# Nanobody substitutions against a MOSC domain-containing protein

The target was a MOSC domain-containing protein from Gammaproteobacteria, possibly a single domain of the full protein.

Target sequence: MYVSRLFVHPVKSLGGVSVESYIVDRFGPQWDRRWMVVDEQGKFITQRQLAAMALIKAKMVQDNVQLTAASGEALEFSAADFNAGEDVTVQVWRDQCVAKLGPAHVHAWLSRVLGRPCRLVFMHDACKRSVDESYSGPGHTVSFADGFPLLLTQQASLDVLNGYMSINVGMERFRPNLVVDGGLAWEEDQWRKLRIGSMLFDVVKPCSRCAIPTIDPGDASKQPEVFKTLKQYRSQAGEVYFGQNLVARGGGRLFVGDQVEVLE

Starting nanobody (VHH, 118 residues): QVQLVESGGGLVQAGGSLRLSCVVSGSTISNKYLGWYRQAPGKQRELVAAIDPGDATSYVDSVKGRFTISKDNAKKTVYLQMNSLKPEDTADYFCNLMNFADRGANVWGQGTQVTVSS

Predicted structure:
Amino acid sequence: MYVSRLFVHPVKSLGGVSVESYIVDRFGPQWDRRWMVVDEQGKFITQRQLAAMALIKAKMVQDNVQLTAASGEALEFSAADFNAGEDVTVQVWRDQCVAKLGPAHVHAWLSRVLGRPCRLVFMHDACKRSVDESYSGPGHTVSFADGFPLLLTQQASLDVLNGYMSINVGMERFRPNLVVDGGLAWEEDQWRKLRIGSMLFDVVKPCSRCAIPTIDPGDASKQPEVFKTLKQYRSQAGEVYFGQNLVARGGGRLFVGDQVEVLE
Amino acid sequence: QVQLVESGGGLVQAGGSLRLSCVVSGSTISNKYLGWYRQAPGKQRELVAAIDPGDATSYVDSVKGRFTISKDNAKKTVYLQMNSLKPEDTADYFCNLMNFADRGANVWGQGTQVTVSS
């Protein structure tokens, strides 16, 4: 088994970036979900509420995030652009954190492209948002990701899912940080501990899913068959599952092509 | 209470065949993830073959083309047809009802021994 793809999603609910390598820091992959779009009250906005967010593509240009709207219009910013920003309390799911408010021109761009009043915030390095210790034990932190710093998916499991549908979907629908190839379909549900390249990971919780995989990242159209099929084959106790949440045992770097060894 | 009982193991010559059976009581097996694992002496238990709720099957490379997992929902029975057996296939074989939401809720059988002599 080997890492076939790596992804970073700098802004929660906006488009992801396929990369050849990334650093894993105490928040997860470097820059992953370090920015979040919020409403005027500081509450997070997601693709569930606004599917057009999937059409905003991201890439990393050196230390800068570049967002590109469907029109081709671009916005560029860095973490440093948020250093002088006002501290604001924001809400992500059930968590409240203090984040740095972005410059006014960033808010204006996003509000215009998304067609509603919104703002961009940055999770400062001093922020402490903890992973649920009942799953990971103590000492793990997370960015604006849903609850865990890394999401693993397996290509063989997606291939089986695609075989059950009249359409084929890419792994981008599931917004993983890393994709493993060369395994048996669904065997990731049984993994507990992995070596990936030089790094160690605990597999701490199956990833529950909502309707986001139904949204086509190319045109923001909704394809209900995707979630309907997941619900048919991947439901247990009222939840639907695809992929596995990880925590890293220390920092390091991952590369596409890194070997994956199941230790437990 | 869910229980799994394996049968069909034994001593067989290399190149021979065996069919393992796993009878599931206390649950249906439709819409379930079911697998066969094996454990050789001094080695970790490994997944050998699996069948998902939609009847998609998967196999480790070492058994592809030789082993076939199947099930009969009415009989609540999972099978492993093992052909062209090799001495390397010698192990205890375990049936497993896999819980993909909670690994601690997996249900295991007691196992059946397969010995392949050269």
């Amino acid at each position: 088994m080997y890492v076939s793809r790596l992804f970073v999603h700098p802004v929660k609910s906006l488009g992801g970036v396929s990369v050849e390598s990334y650093i894993v820091d105490r928040f997860g992959p470097q820059w992953d979900r370090r920015w979040m779009v919020v409403d005027e009250q500081g509450k997070f906005i997601t693709q569930r509420q606004l599917a057009a967010m999937a059409l905003i593509k991201a890439k990393m240009v050196q230390d800068n995030v570049q967002l590109t709207a469907a029109s081709g219009e671009a916005l560029e910013f860095s973490a440093a652009d948020f250093n002088a920003g006002e501290d604001v309390t924001v809400q992500v799911w059930r968590d409240q954190c203090v984040a740095k408010l972005g410059p006014a021109h960033v808010h204006a761009w996003l509000s215009r492209v998304l067609g509603r009043p919104c703002r961009l915030v940055f999770m400062h390095d001093a922020c402490k948002r903890s992973v649920d210790e009942s799953y990971s034990g103590p000492g793990h932190t997370v960015s604006f990701a849903d609850g865990f710093p890394l999401l693993l998916t397996q290509q063989a499991s997606l291939d089986v899912l695609n075989g059950y549908m009249s359409i084929n979907v890419g792994m981008e629908r599931f917004r993983p940080n890393l994709v493993v190839d060369g395994g048996l379909a669904w065997e990731e549900d049984q993994w507990r501990k992995l070596r990936i390249g030089s790094m160690l990971f605990d597999v701490v919780k199956p990833c529950s899913r909502c309707a986001i995989p139904t949204i086509d990242p190319g045109d923001a159209s909704k394809q209900p068959e995707v979630f309907k099929t997941l619900k048919q084959y991947r439901s247990q106790a009222g939840e639907v599952y695809f992929g596995q949440n990880l925590v890293a045992r220390g920092g390091g770097r991952l590369f596409v092509g890194d070997q994956v060894e199941v230790l437990e | 209470q869910v229980q799994l009982v394996e049968s069909g193991g034994g001593l067989v010559q290399a190149g021979g065949s065996l069919r393992l059976s796993c009878v599931v009581s206390g649950s249906t097996i439709s819409n379930k993830y079911l697998g066969w694992y094996r454990q050789a002496p001094g080695k970790q238990r490994e997944l050998v073959a699996a069948i998902d709720p939609g009847d998609a099957t998967s196999y480790v490379d070492s058994v592809k083309g030789r082993f076939t997992i199947s099930k009969d929902n009415a009989k609540k029975t999972v099978y492993l047809q093992m052909n062209s057996l090799k001495p390397e296939d010698t192990a205890d074989y375990f049936c497993n009802l896999m819980n993909f939401a909670d690994r601690g809720a997996n249900v295991w059988g007691q196992g059946t021994q397969v010995t392949v002599s050269s």

The site on the target took in helical residues such as Tyr164, Asp189, Gln190 and Tyr233, strand residues such as Arg192 and Pro206, and loops carrying Leu184 to Trp186, Arg234 to Gln236, and Tyr241. Numbering is sequential along each chain and follows no antibody scheme.

All structures and binding outcomes were computed, and nothing was measured. Each round was compared with the template, meaning the best design so far.

## Round 1: D52N

With D52N introduced, binding was predicted to weaken greatly. Binder Asp52, in CDR2, had hydrogen-bonded to target Tyr164 and Trp186 and rested against Tyr164. The variant could not be placed reliably on the target. Asparagine is similar in size but neutral, suggesting that these donors preferred a charged acceptor.

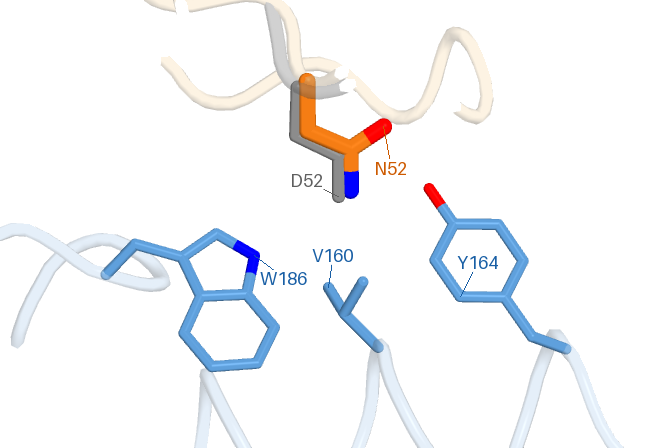
D52N overlaid on the template's pose near target Val160, Tyr164 and Trp186, with the old side chain gray, the new one orange and target residues blue. In every panel, a dashed line is a polar contact in that particular model; the text goes by what most predictions agree on, which may be fewer bonds.

## Round 2: Y33F + S58D + Y59F + R103V

Against the template, Y33F + S58D + Y59F + R103V was predicted to bind far more weakly. No dependable complex emerged. Binder Tyr33, in CDR1, lost the hydroxyl that had bonded to target Tyr233's backbone, and Asp58 put a charge where serine had met hydrophobic target Leu184. Binder Tyr59 had only grazed that leucine, whereas Arg103 had reached the backbone of target Trp191 and Val203. The individual effects could not be separated.

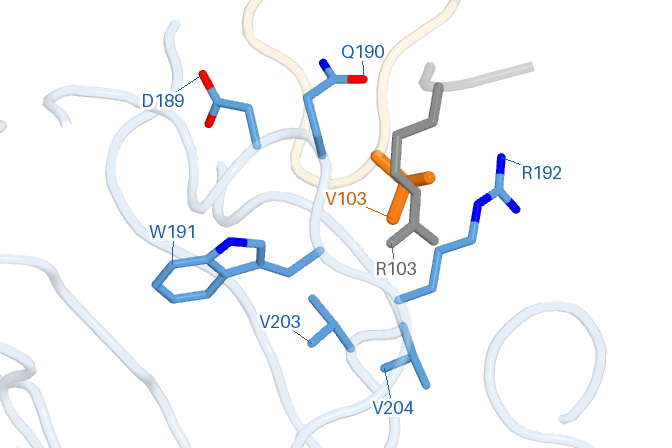
R103V overlaid on the template's pose near target Asp189, Gln190, Trp191, Arg192 and Val203.

## Round 3: R103N

For R103N alone, the computed consequence was much worse binding. Binder Arg103, in CDR3, had supplemented its hydrogen bonds by lying against target Asp189, Gln190 and the like-charged Arg192. The shorter asparagine held no lasting contact, while binder Asp102 picked up target Tyr135. Removing arginine alone appeared to let this loop shift.

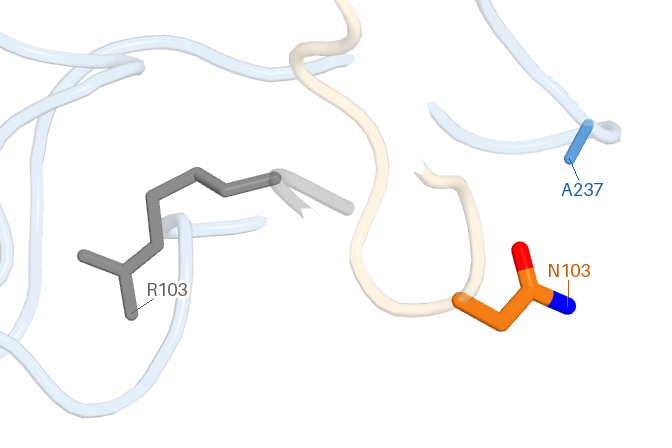
R103N near target Ala237, with the old binder overlaid on the new pose.

## Round 4: N106T

When introduced, N106T improved predicted binding. Threonine kept this CDR3 position's hydrogen bond to target Gln190 and also packed against it, plausibly helped by its methyl group. Binder Ala101 gained a backbone hydrogen bond to target Gln236, although other contacts lapsed, including binder Asp52's bond to target Trp186. This variant became the template.

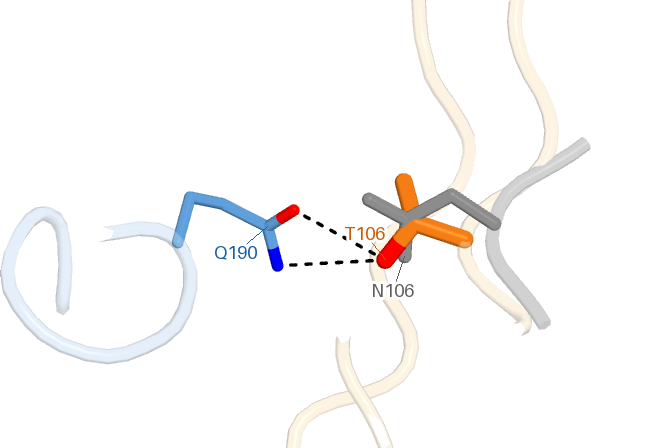
N106T beside target Gln190.

## Round 5: F100I

Substitution F100I underperformed the template in the prediction. Binder Phe100, in CDR3, had spread across target Asp189, Arg234, Ser235, Gln236 and Tyr241. Isoleucine retained the backbone hydrogen bond to Gln236 but packed only against Arg234 and Tyr241. With the rest of the loop unchanged, the reduced coverage probably went uncompensated.

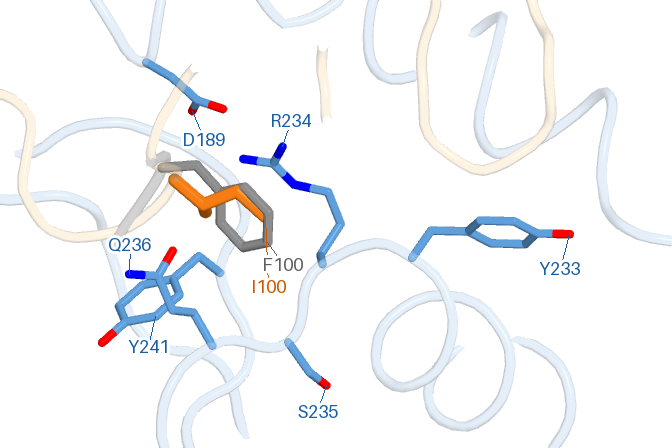
F100I among target Asp189, Arg234, Ser235, Gln236 and Tyr241.

## Round 6: A101V

In the A101V variant, the modelled interaction was weakened. Like alanine, valine at this CDR3 position lay against target Gln236 and Tyr241, but the backbones of binder residues 100 and 101 no longer bonded to Gln236. A branched side chain may have disturbed the backbone geometry in this version of the loop.

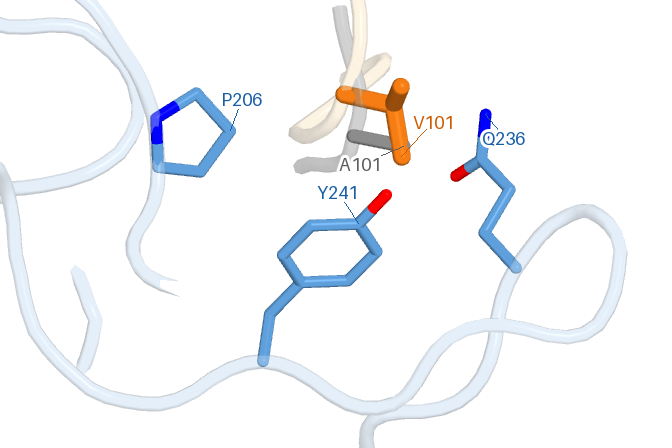
A101V beside target Pro206, Gln236 and Tyr241.

## Round 7: A101Y

With A101Y introduced, binding was expected to weaken sharply. Tyrosine met the same target residues as alanine, Gln236 and Tyr241, and lost the backbone hydrogen bond to Gln236. Its ring was probably too bulky to let the loop sit closely.

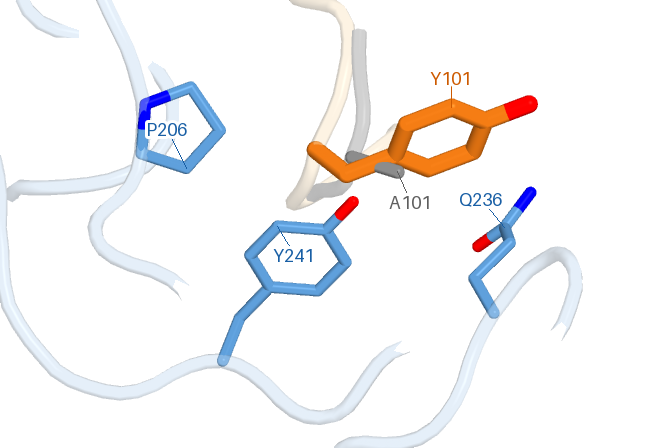
A101Y beside target Pro206, Gln236 and Tyr241.

## Round 8: Y33F + A56H + F100Y + R103K

Against the template, Y33F + A56H + F100Y + R103K was predicted to bind far more weakly. Its position on the target was uncertain. The binder again lost the Tyr33 hydroxyl, while histidine added bulk near target Val160 and Tyr164. In CDR3, tyrosine added polarity to a well-packed ring, and lysine kept arginine's charge with less hydrogen-bonding capacity. Any of these could have contributed.

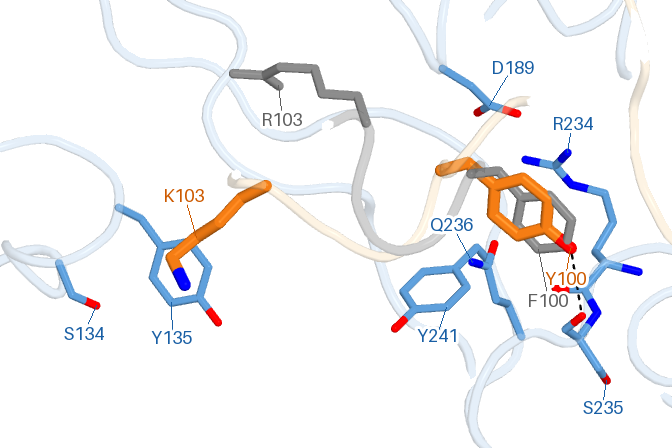
F100Y + R103K with target Tyr135, Asp189, Arg234, Gln236 and Tyr241.

## Round 9: G54F + R103Q + G104E + T106Y

For G54F + R103Q + G104E + T106Y, the computed consequence was much worse binding. No reliable arrangement was found. Binder Gly54 and Gly104 had hardly touched the target, but glycine permits turns that other residues can strain. The set also replaced binder Arg103 and Thr106, both partners of target Gln190, leaving several possible causes.

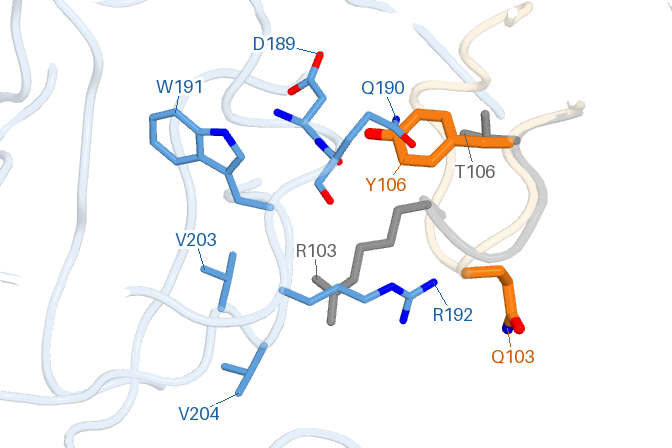
R103Q + T106Y overlaid on the template's pose near target Gln190, Trp191, Arg192 and Val203.

## Round 10: N31G + S58T + A101G + T106G

When introduced together, N31G + S58T + A101G + T106G severely impaired predicted binding. Binder position 31, in CDR1, had no stable contact before or after. Binder Thr58 gave up serine's packing on target Leu184 and only brushed Ala185. In CDR3, Gly101 kept its backbone bond but lost packing on target Gln236 and Tyr241, and Gly106 lost target Gln190. The accumulated loss of packing was a plausible cause.

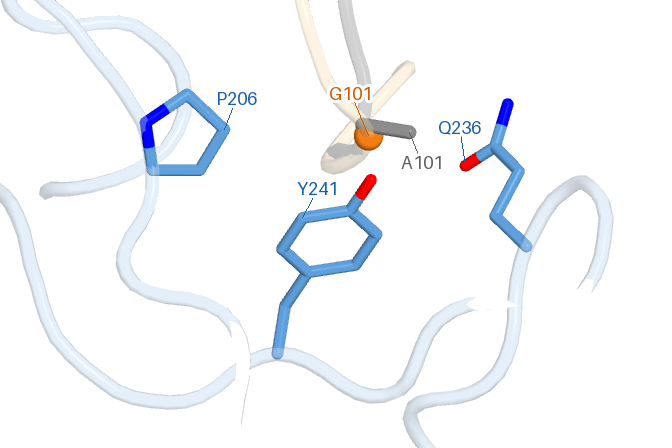
A101G beside target Pro206, Gln236 and Tyr241.

## Round 11: F100I + A101V + R103P + T106N

Substitution set F100I + A101V + R103P + T106N outperformed the template in the prediction. Binder Ile100 packed on target Arg234 and Gln236, while binder Val101 reached target Pro206 as well as Gln236 and Tyr241. Binder Pro103 still met target Gln190, giving up arginine's hydrogen bonds but removing a positive charge near target Arg192. The restored Asn106 bonded to target Gln190. Outside CDR3, binder Tyr33 gained a hydrogen bond to target Arg234, and binder Asp52 bonded to and packed on target Trp186.

F100I and A101V had each been unfavorable alone, so the substitutions appeared to depend on one another. Proline may have stiffened the loop into a shape suited to branched side chains, but no variant isolated its role. The whole set was carried forward as the template.

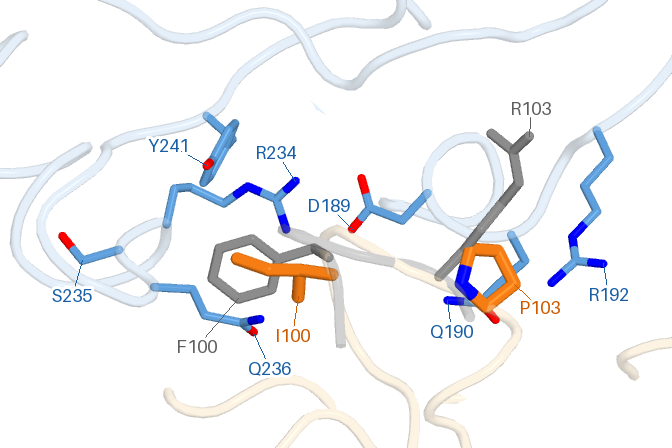
F100I + R103P among target Gln190, Arg192, Arg234, Gln236 and Tyr241.

## Round 12: D52L + P53E + N99R + N106G

In the D52L + P53E + N99R + N106G variant, the modelled interaction was greatly weakened. No trustworthy complex was obtained. Leucine could not reproduce binder Asp52's hydrogen bonds, and glutamate replaced a rigid proline near target Tyr233. The binder also lost the side chains of Asn99 and Asn106, which had bonded to target Gln236 and Gln190 respectively. The result agreed with round 1 without isolating position 52.

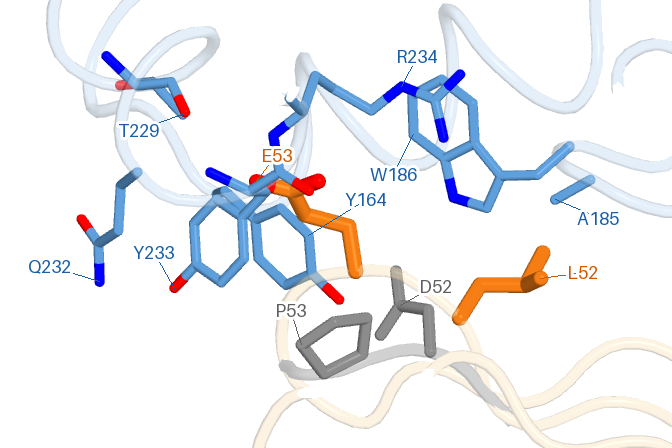
D52L + P53E overlaid on the template's pose near target Tyr164, Trp186 and Tyr233.

## Round 13: P53Y

With P53Y introduced, binding was predicted to weaken. Binder Pro53, in CDR2, had only skimmed target Tyr233, whereas tyrosine packed against Trp186, Tyr233 and Arg234 and hydrogen-bonded to Arg234. However, binder Tyr33 lost its bonds to target Tyr233 and Arg234, bonding instead to Ala185's backbone. The new ring seemed to compete with an existing anchor.

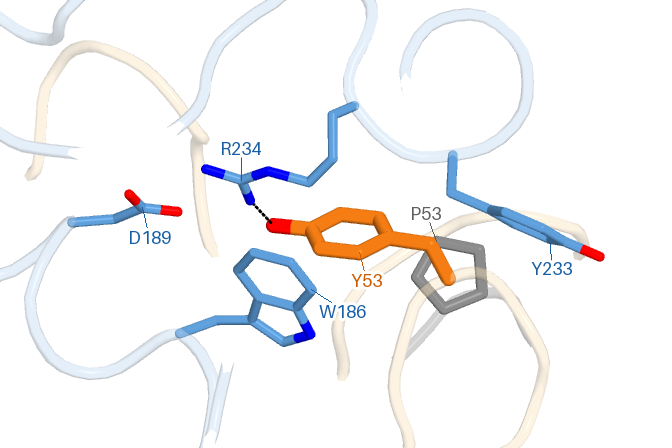
P53Y among target Trp186, Asp189, Tyr233 and Arg234.

## Round 14: Y33L + A50F + G54I + N106Y

Against the template, Y33L + A50F + G54I + N106Y was predicted to bind far more weakly. It had no well-defined placement. Leucine lacked binder Tyr33's ring and hydroxyl, and tyrosine replaced the compact amide bonded to target Gln190. Binder positions 50 and 54, previously in faint contact, gained bulk near target Leu184 and Tyr164 respectively. Both lost bonds and crowding were plausible.

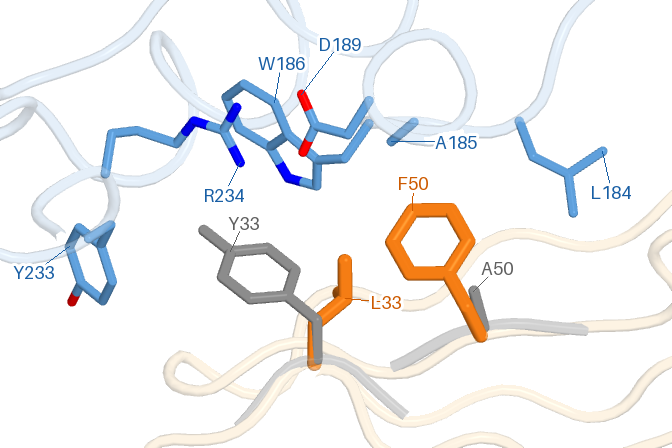
Y33L + A50F overlaid on the template's pose near target Leu184, Trp186, Tyr233 and Arg234.

## Round 15: Y33W + D55W + S58V + Y59V

For Y33W + D55W + S58V + Y59V, the computed consequence was much worse binding. Binder Trp33 still lay against target Trp186 but lacked the bonds to Tyr233 and Arg234. Likewise, binder Val58 kept target Leu184 but lost serine's bond to Ala185's backbone. Binder positions 55 and 59 stayed peripheral, while framework Gln44 and Leu47 lost contacts. The pattern suggested that packing could not replace the hydroxyls, though neither was tested alone.

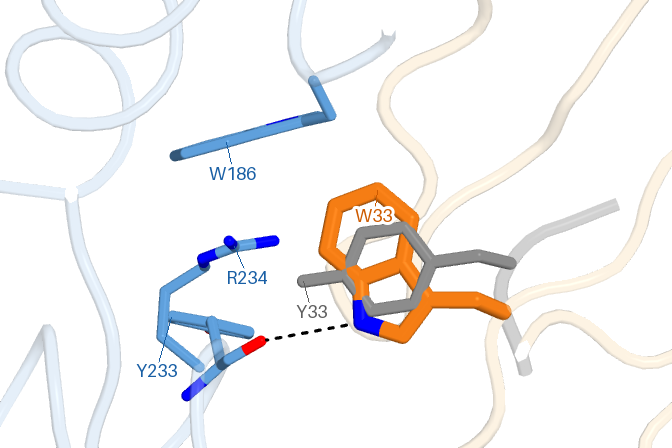
Y33W beside target Trp186, Tyr233 and Arg234.

## Round 16: G54D + Y59W + M98L + N99G

When introduced together, G54D + Y59W + M98L + N99G severely impaired predicted binding. Binder Met98 had packed on target Gln190, and binder Asn99 had bonded to target Gln190 and Gln236, whereas the CDR2 positions had made only glancing contact. CDR3 may have lost support, but the variant's pose was too uncertain to tell.

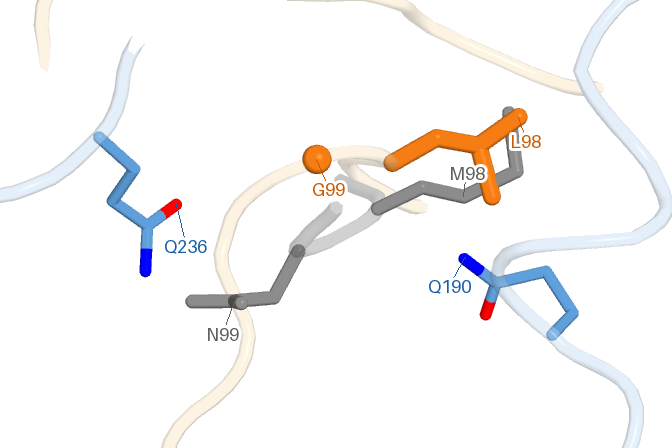
M98L + N99G overlaid on the template's pose near target Gln190 and Gln236.

## Round 17: I100Y

Substitution I100Y fell far short of the template in the prediction. Tyrosine kept packing on target Arg234 and bonded to Tyr233's backbone, but left Gln236. Binder Tyr33 lost its own bonds to target Tyr233 and Arg234. As in round 13, an added tyrosine appeared to displace it from its partners.

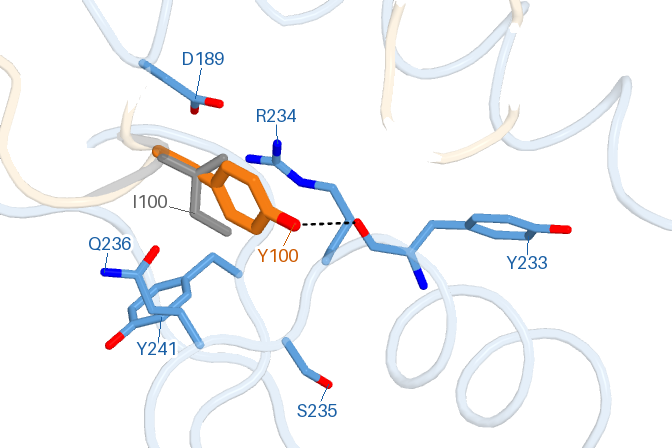
I100Y among target Tyr233, Arg234, Gln236 and Tyr241.

## The final design

The best design came from round 11. With position 106 back to asparagine, it differed from the start by F100I + A101V + R103P. It was predicted to bind far better than the starting nanobody, with a confidently modelled interface.

Final sequence: QVQLVESGGGLVQAGGSLRLSCVVSGSTISNKYLGWYRQAPGKQRELVAAIDPGDATSYVDSVKGRFTISKDNAKKTVYLQMNSLKPEDTADYFCNLMNIVDPGANVWGQGTQVTVSS

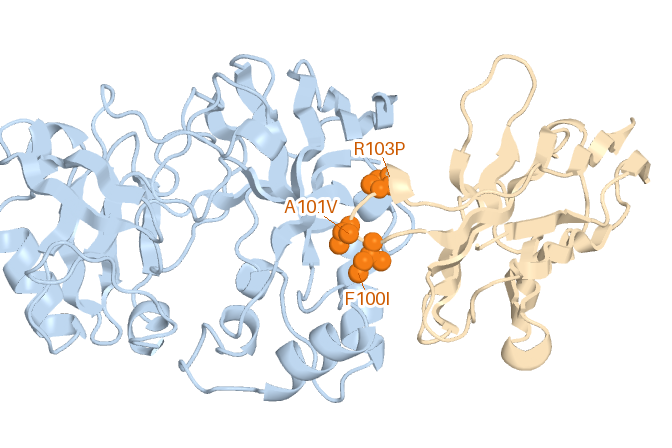
The final complex, with the target pale blue, the binder pale orange and side chains that differ from the start as orange spheres.

## What the predictions favored

The predictions favored polar anchors beside the target's aromatic residues. Binder Tyr33 supplied a ring for target Trp186 and a hydroxyl for Tyr233 and Arg234. Binder Asp52 supplied a carboxylate for target Tyr164 and Trp186, where even asparagine fared poorly. Small binder residues Ala56 and Ser58 fitted against target Val160 and Leu184 respectively, with support from framework Gln44 and Leu47.

In CDR3, they favored Ile100, Val101 and Pro103 as a set, placing compact nonpolar side chains against target Gln190, Pro206, Arg234, Gln236 and Tyr241. Target Gln190 was also met by binder Met98, Asn99 and a small hydrogen-bonding residue at 106, where threonine did better in the original loop but was untested in the final one.

The predictions disfavored tyrosine at binder positions 53, 100 and 101, and sets that replaced Tyr33 or cut contact residues down to glycine. Added contacts did not help when Tyr33 lost its partners, and CDR3 substitutions were best judged together, since two that lost ground alone belonged to the best combination.